# Designing a minibinder against an IrrE N-terminal-like domain

The target was the IrrE N-terminal-like domain-containing protein from Ligilactobacillus salivarius.

Target sequence: MRDDIMSYLDNIAIDNNIRVIWEHFDPYTPPGSSYDDMCVVMNLDWHNKDELVFQYAHELSHIIRGDKTDLFFYNTLHNNKSGIEYQTNVIAVRLLVPFYCNDTDIKDINVYDFIDRYCIPRYLVDVATDEITKFFNDRNKNRHYILY

Starting minibinder: MSESELALFIVIPALFREYGRRLPSEEDAAEFARRVLNSPEFRRIVERFLNGETSLREAVRELKRFFERMFRRFIEYLRRRR

Backbone model:
Amino acid sequence: MRDDIMSYLDNIAIDNNIRVIWEHFDPYTPPGSSYDDMCVVMNLDWHNKDELVFQYAHELSHIIRGDKTDLFFYNTLHNNKSGIEYQTNVIAVRLLVPFYCNDTDIKDINVYDFIDRYCIPRYLVDVATDEITKFFNDRNKNRHYILY
Amino acid sequence: MSESELALFIVIPALFREYGRRLPSEEDAAEFARRVLNSPEFRRIVERFLNGETSLREAVRELKRFFERMFRRFIEYLRRRR
Repeated sequence: MRDDIMSYLDNIAIDNNIRVIWEHFDPYTPPGSSYDDMCVVMNLDWHNKDELVFQYAHELSHIIRGDKTDLFFYNTLHNNKSGIEYQTNVIAVRLLVPFYCNDTDIKDINVYDFIDRYCIPRYLVDVATDEITKFFNDRNKNRHYILY
Repeated sequence: MSESELALFIVIPALFREYGRRLPSEEDAAEFARRVLNSPEFRRIVERFLNGETSLREAVRELKRFFERMFRRFIEYLRRRR
């Protein structure tokens, strides 16, 4: 299960030409990313292994979003409640939704299960709900379109 | 640029982000960052790594310890300003 989600994110990295470097740092050394270098650095020895999935999705989302290099000192100094970090988390949730919805029986799909499974910050519950809803609405539109 | 050098220069901003989010304002985070960047110890840690005197893991450990010391001093500075 955990290996399946990590492989899914690895494929996202490959599809976006993002290099991912997995290292062994001290347990509280945070991961990072660089859009200009198209590269993510992850800490395999992070103190809470359950958080690695969302950390990985988050760092990939910085690059997919196109966060420029001149931000890497000032955004790394800013409060995580800035608009950039919020938008990055929205994209990270969006990346995880297709995997969750395809990996979970439709009768068991639940936004709080999704949040708990991937250690998604709870303030994103409305975002997660909207993204799951969009996923199924888009699937229904495709089925309706195909009938034409 | 080697993979280890690339990784160090990605981790440095990540450290600034980690410590900056724990400060009360963007102005405080910017001042903290200036103090770290202007420290001879910061330059020495990076230079020792670039000269091959330390591994990536050692350099990141030294930086983390240095950031922690600077952060504690900065919090004390902020408390005394009141």

Every structure and every effect on binding described here was computed, not measured.

## Round 1: A7F

We began in the binder's first helix, where A7 rested against the target's V41. Replacing it with phenylalanine was predicted to be very harmful. No reliable binding pose emerged, probably because a space suited to a methyl group could not hold an aromatic ring.

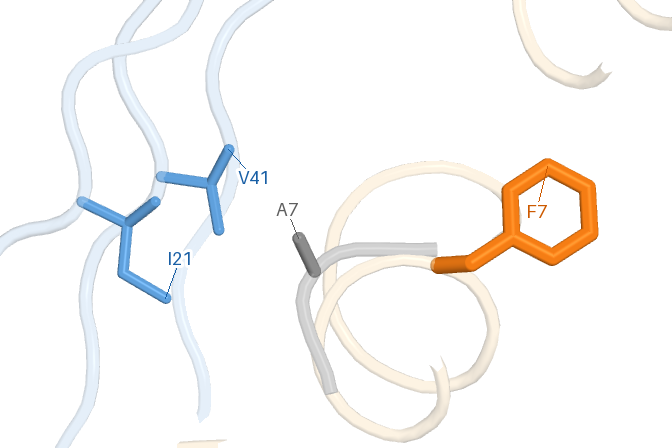
A7F laid onto the earlier design's pose near target I21 and V41, with the old side chain gray, the new one orange and target residues blue. These views use one predicted model apiece and draw its polar contacts as dashes; the discussion ignores those that don't recur across predictions.

## Round 2: L15N and L56I

Binder L15, in helix 1, lay against target P30, and L56, in helix 4, against target E23 and F25. Together, these mutations were computed to be strongly unfavorable, and the pose became uncertain. Asparagine may have spoiled a nonpolar contact, or isoleucine's branching may have fitted poorly, but we could not separate the two.

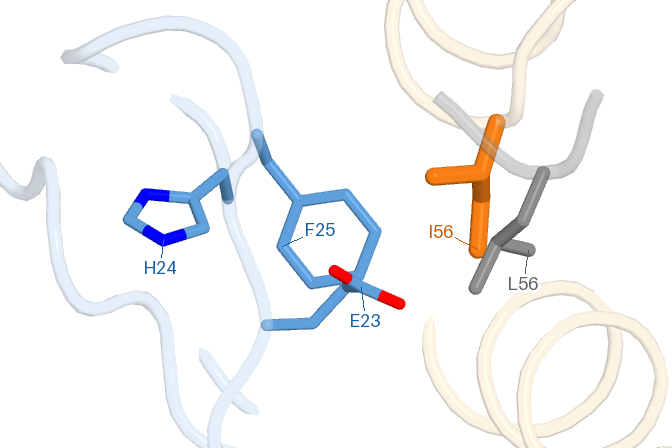
L56I with target E23, H24 and F25.

## Round 3: S25T

S25 sat in a binder loop and had no lasting contact with the target. Threonine was predicted to be helpful, and S25T entered the running best. The new residue made no steady contact either, while binder E3 now lay near the like-charged target E23. The contacts did not explain the gain.

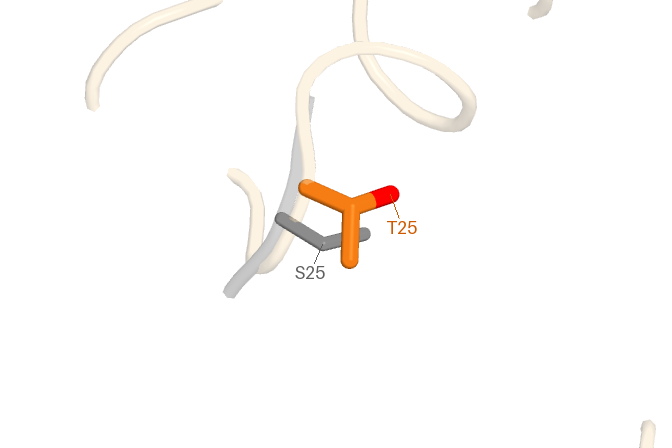
S25T, with no target residue close enough to be drawn.

## Round 4: L6N and R17F

In helix 1, L6 leaned on target D37 and C39, and R17 formed a salt bridge with target E85. The double mutation was predicted to be very harmful, leaving no dependable pose. It removed both a hydrophobic side chain and a charge pair, and either loss could have been responsible.

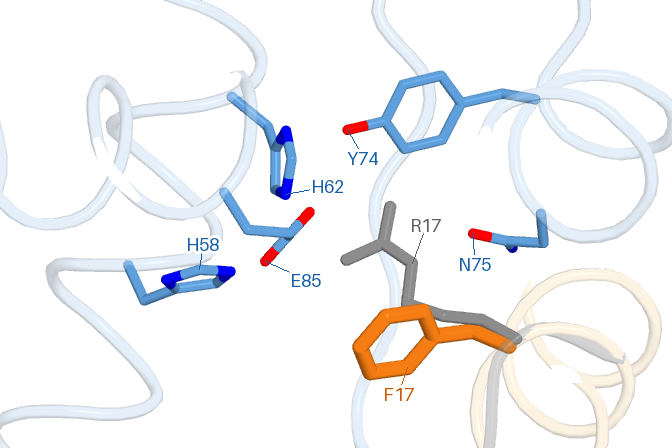
R17F laid onto the earlier design's pose, with target H58, H62, Y74, N75 and E85.

## Round 5: A14E

A14, also in helix 1, just grazed target P30, P31 and G32. Glutamate here was computed to be highly unfavorable, and the complex could not be modelled with confidence. A long, charged side chain probably had too little room so close to the target's backbone.

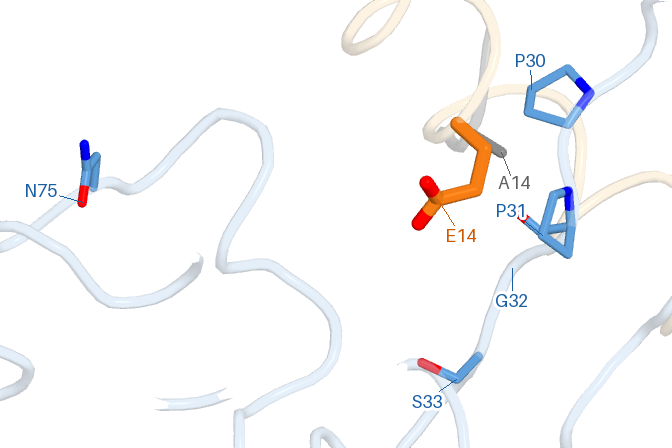
A14E with target P30, P31, G32, S33 and N75.

## Round 6: K64M

Over in helix 4, K64 only brushed target Y28. The switch to methionine was predicted to be very helpful, and we carried it forward. M64 settled against both Y28 and T29 of the target. This loop seemed to prefer a flexible, nonpolar neighbor to one with a charged tip.

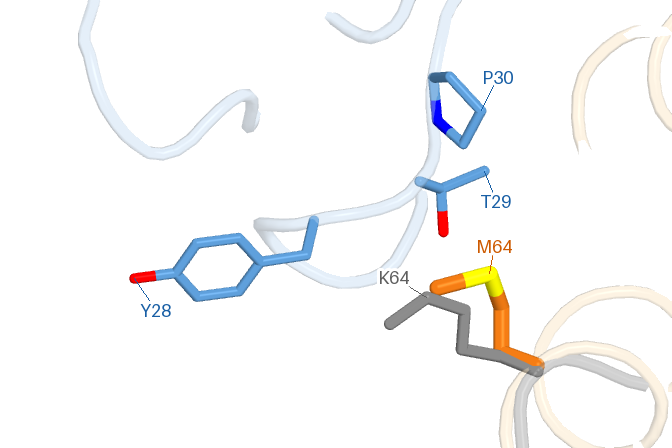
K64M with target Y28, T29 and P30.

## Round 7: E26Q

E26, in helix 2, lay against target K81 at this stage. Glutamine was predicted to be harmless but no improvement, so the running best stood. Q26 touched target N79 and hydrogen-bonded to its backbone, while binder R17 lost its salt bridge to target E85. These changes may have offset each other.

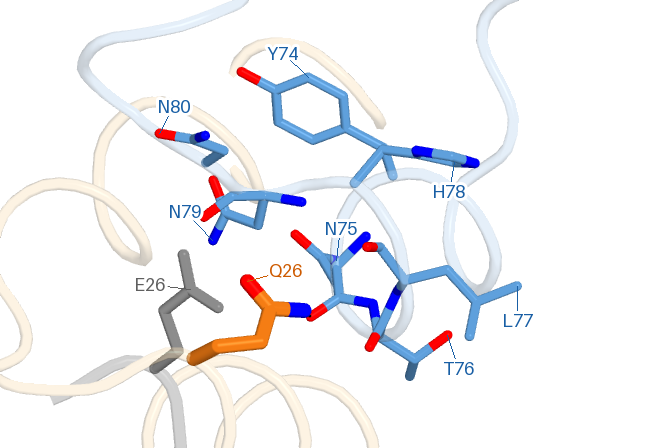
E26Q with target Y74, N75, T76, L77, H78, N79 and N80.

## Round 8: A14G

We returned to A14 and its light contact with target P30, P31 and G32. Trimming it to glycine was computed to be unfavorable. G14 no longer reached G32, and the bridge from binder R17 to target E85 disappeared. Alongside the glutamate result, this suggested that alanine was small enough to fit while supporting the helix better than glycine.

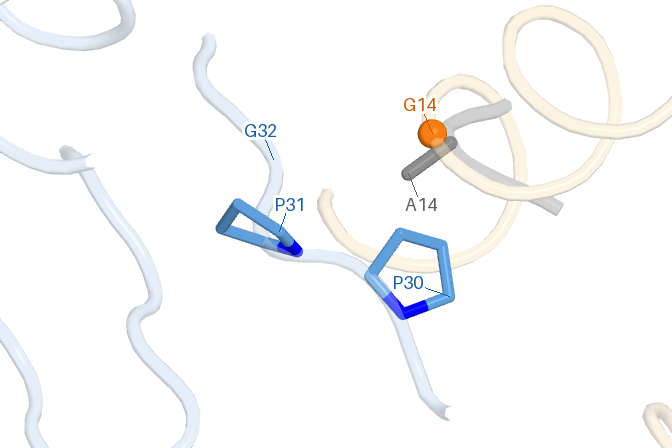
A14G with target P30, P31 and G32.

## Round 9: R61K

R61, in helix 4, rested on target D26 and formed a salt bridge with it. Lysine was computed to be about neutral and was not kept. K61 only skimmed D26, and binder R17 again lost its bridge to target E85. Apparently neither charge pair was essential.

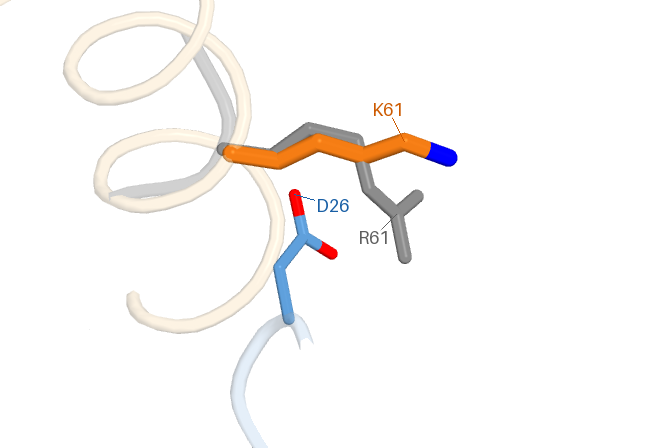
R61K with target D26.

## Round 10: L56D

This time L56, which lay against target E23 and F25, was mutated alone. The prediction was that aspartate would be harmful. D56 gave up the F25 contact and put a negative charge beside E23, a likely double penalty. Elsewhere, binder L6 gained contact with target I21 and binder A14 pressed closer to target P30, while the R17 salt bridge was lost.

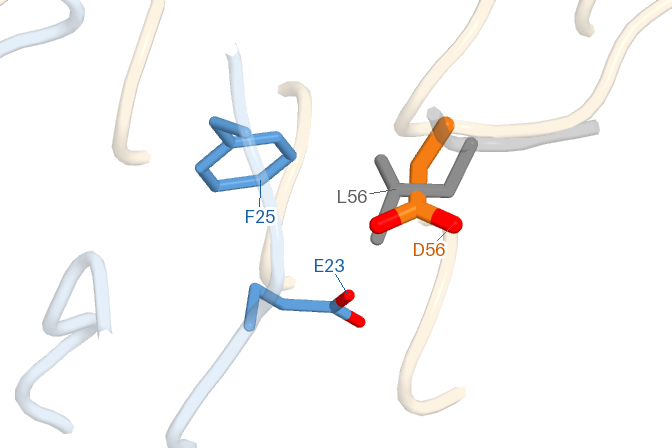
L56D with target E23 and F25.

## Round 11: G20M and E26P

G20, in helix 1, had no persistent target contact, while E26 touched target K81. The pair was predicted to be harmless, with no real benefit, and the running best stayed unchanged. P26 lay against target L77, which M20 also grazed. This nonpolar contact may simply have replaced the one given up.

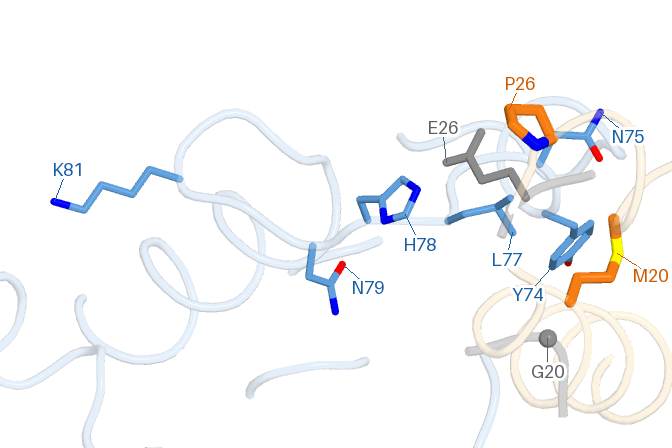
E26P and G20M with target Y74, N75, L77, H78, N79 and K81.

## Round 12: L6Y

Next, L6, the neighbor of target D37 and C39, became tyrosine. This was computed to be strongly unfavorable, with no trustworthy pose. The large, rigid ring and its hydroxyl probably could not fit where leucine had.

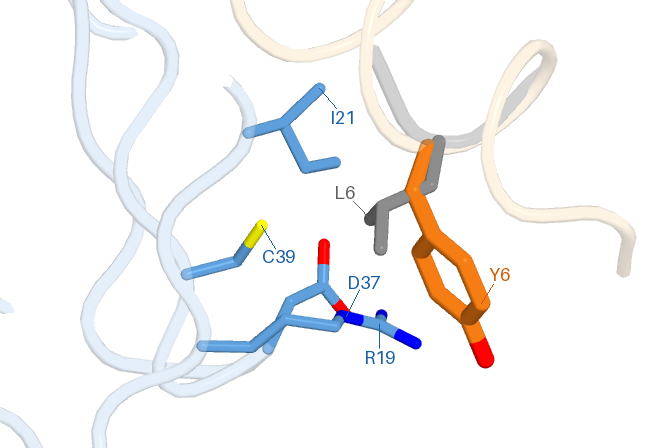
L6Y with target R19, I21, D37 and C39.

## Round 13: L6Q and A14Y

These mutations replaced L6, against target D37 and C39, and A14, beside target P30, P31 and G32. The combination was predicted to be severely harmful. Again the pose was unresolved. Polarity at position 6 and bulk at position 14 were both plausible causes, though neither was isolated.

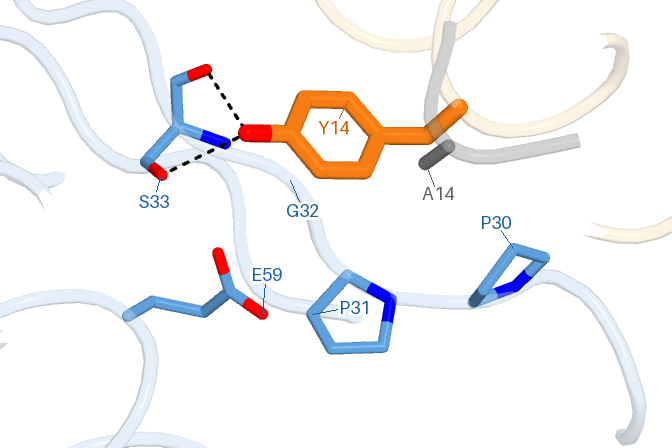
A14Y with target P30, P31, G32, S33 and E59.

## Round 14: F9K

F9, in helix 1, made no consistent contact with the target. Lysine was computed to be favorable, and F9K joined the running best. K9 lay along target D37 and formed a salt bridge with it. The gain likely came from giving this acidic residue a positive partner.

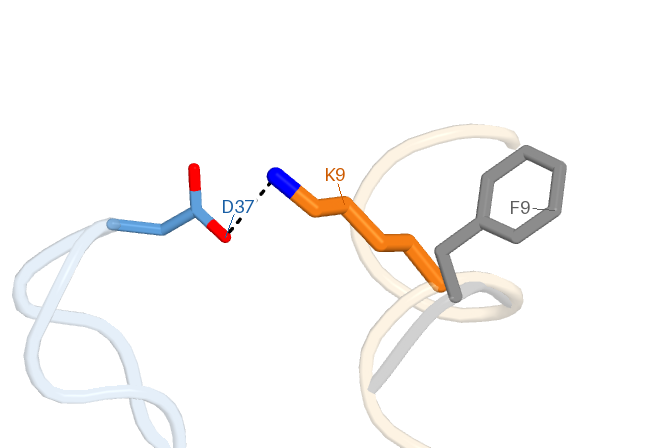
F9K with target D37.

## Round 15: L6G

Here L6, still against target D37 and C39, lost its side chain altogether. Glycine was predicted to do great harm. G6 held no steady target contact, and binder E3 was no longer close to target E23. With tyrosine also disfavored, the site seemed to need a medium-sized hydrophobic residue, although glycine may have loosened the helix too.

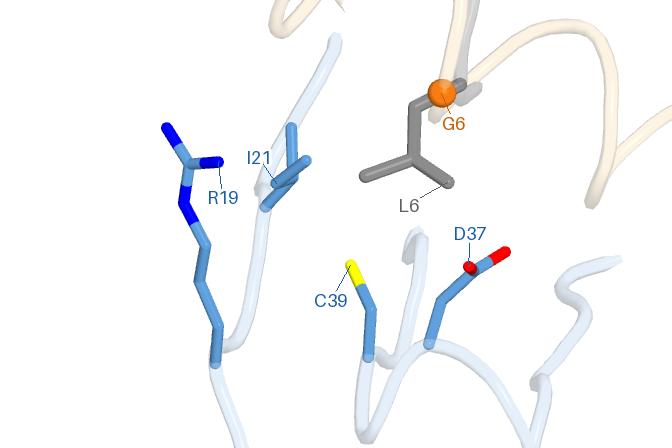
L6G with target R19, I21, D37 and C39.

## Round 16: E3R and A33K

E3, in helix 1, touched target R19 and I21, forming a salt bridge with R19 but sitting near the like-charged E23. A33, in helix 2, had no stable contact at this point. Together the mutations were predicted to be helpful, and both were kept.

The pose shifted. R3 retained the I21 contact, formed a salt bridge with target E23 and hydrogen-bonded to the backbone of target W22, though it now lay near the positive R19. K33 paired with target D70 and rested on target F72, and binder R57 gained a salt bridge to target D26. Better charge matching was a likely reason, but neither mutation could be credited alone.

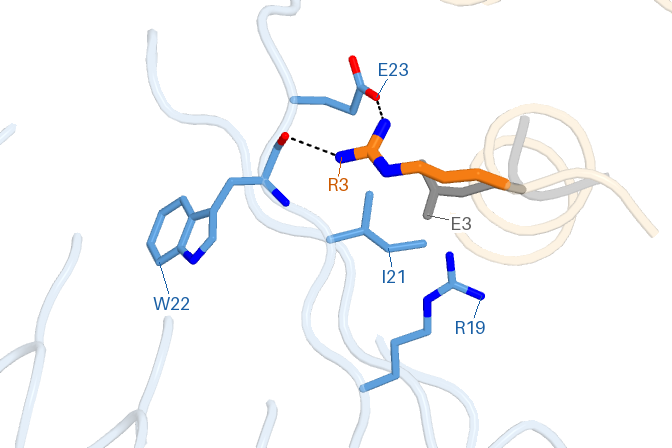
E3R with target R19, I21, W22 and E23.

## Round 17: P13I

P13, within helix 1, lightly touched target F72. Isoleucine was computed to be unfavorable, so proline stayed. I13 grazed target S33 and S34 instead, while binder A7 lost contact with target V41 and binder R17 its bridge to target E85. Proline usually disrupts helices, but here it may have shaped this one to suit the target.

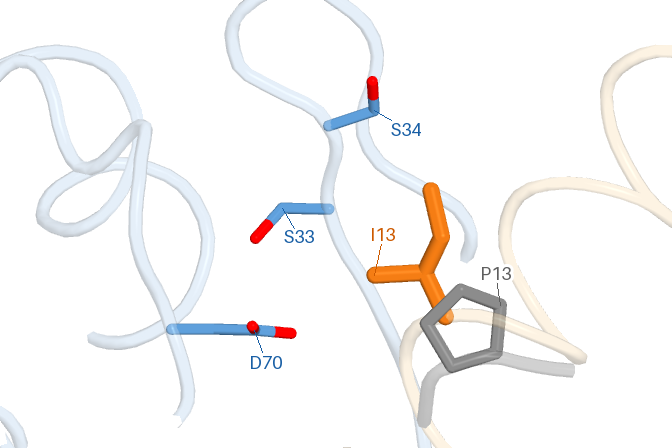
P13I with target S33, S34 and D70.

## What the predictions favored

The overall best design carried E3R, F9K, S25T, A33K and K64M. It was predicted to be far more favorable than the starting design, with a confidently modelled interface.

Final minibinder: MSRSELALKIVIPALFREYGRRLPTEEDAAEFKRRVLNSPEFRRIVERFLNGETSLREAVRELMRFFERMFRRFIEYLRRRR

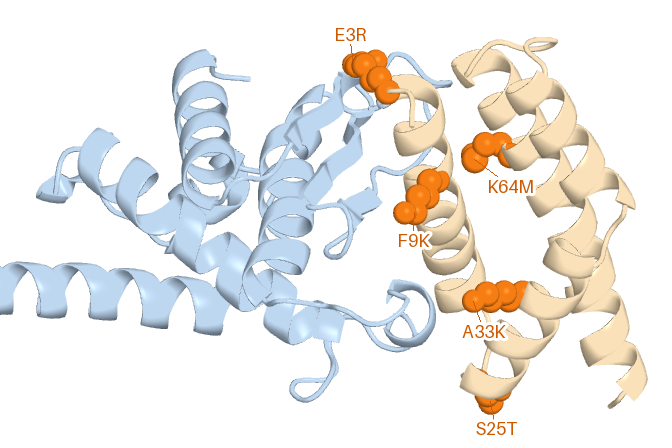
The whole final complex, with the target pale blue, the binder pale orange and side chains that differ from the start as orange spheres.

The predictions favored a closely fitted helix 1: leucine at position 6 against target I21, D37 and C39, alanine at 7 against target V41, alanine at 14 and proline at 13. Binder I10 covered target G32, S33, S34, C39 and V41, but was never varied. In helix 4, nonpolar side chains were preferred, with L56 on target F25 and M64 on target T29.

Around these contacts, the predictions favored positive residues facing the target's acids: K9 at D37 and, as a jointly tested pair, R3 at E23 and K33 at D70. Binder R17 reached target E59 and E85, though it was never mutated alone. Positions 26 and 61 tolerated the changes tried. The choices to avoid were aromatic bulk at 6 or 7, glycine at 6 or 14, isoleucine at 13, and acidic side chains at 14 or 56.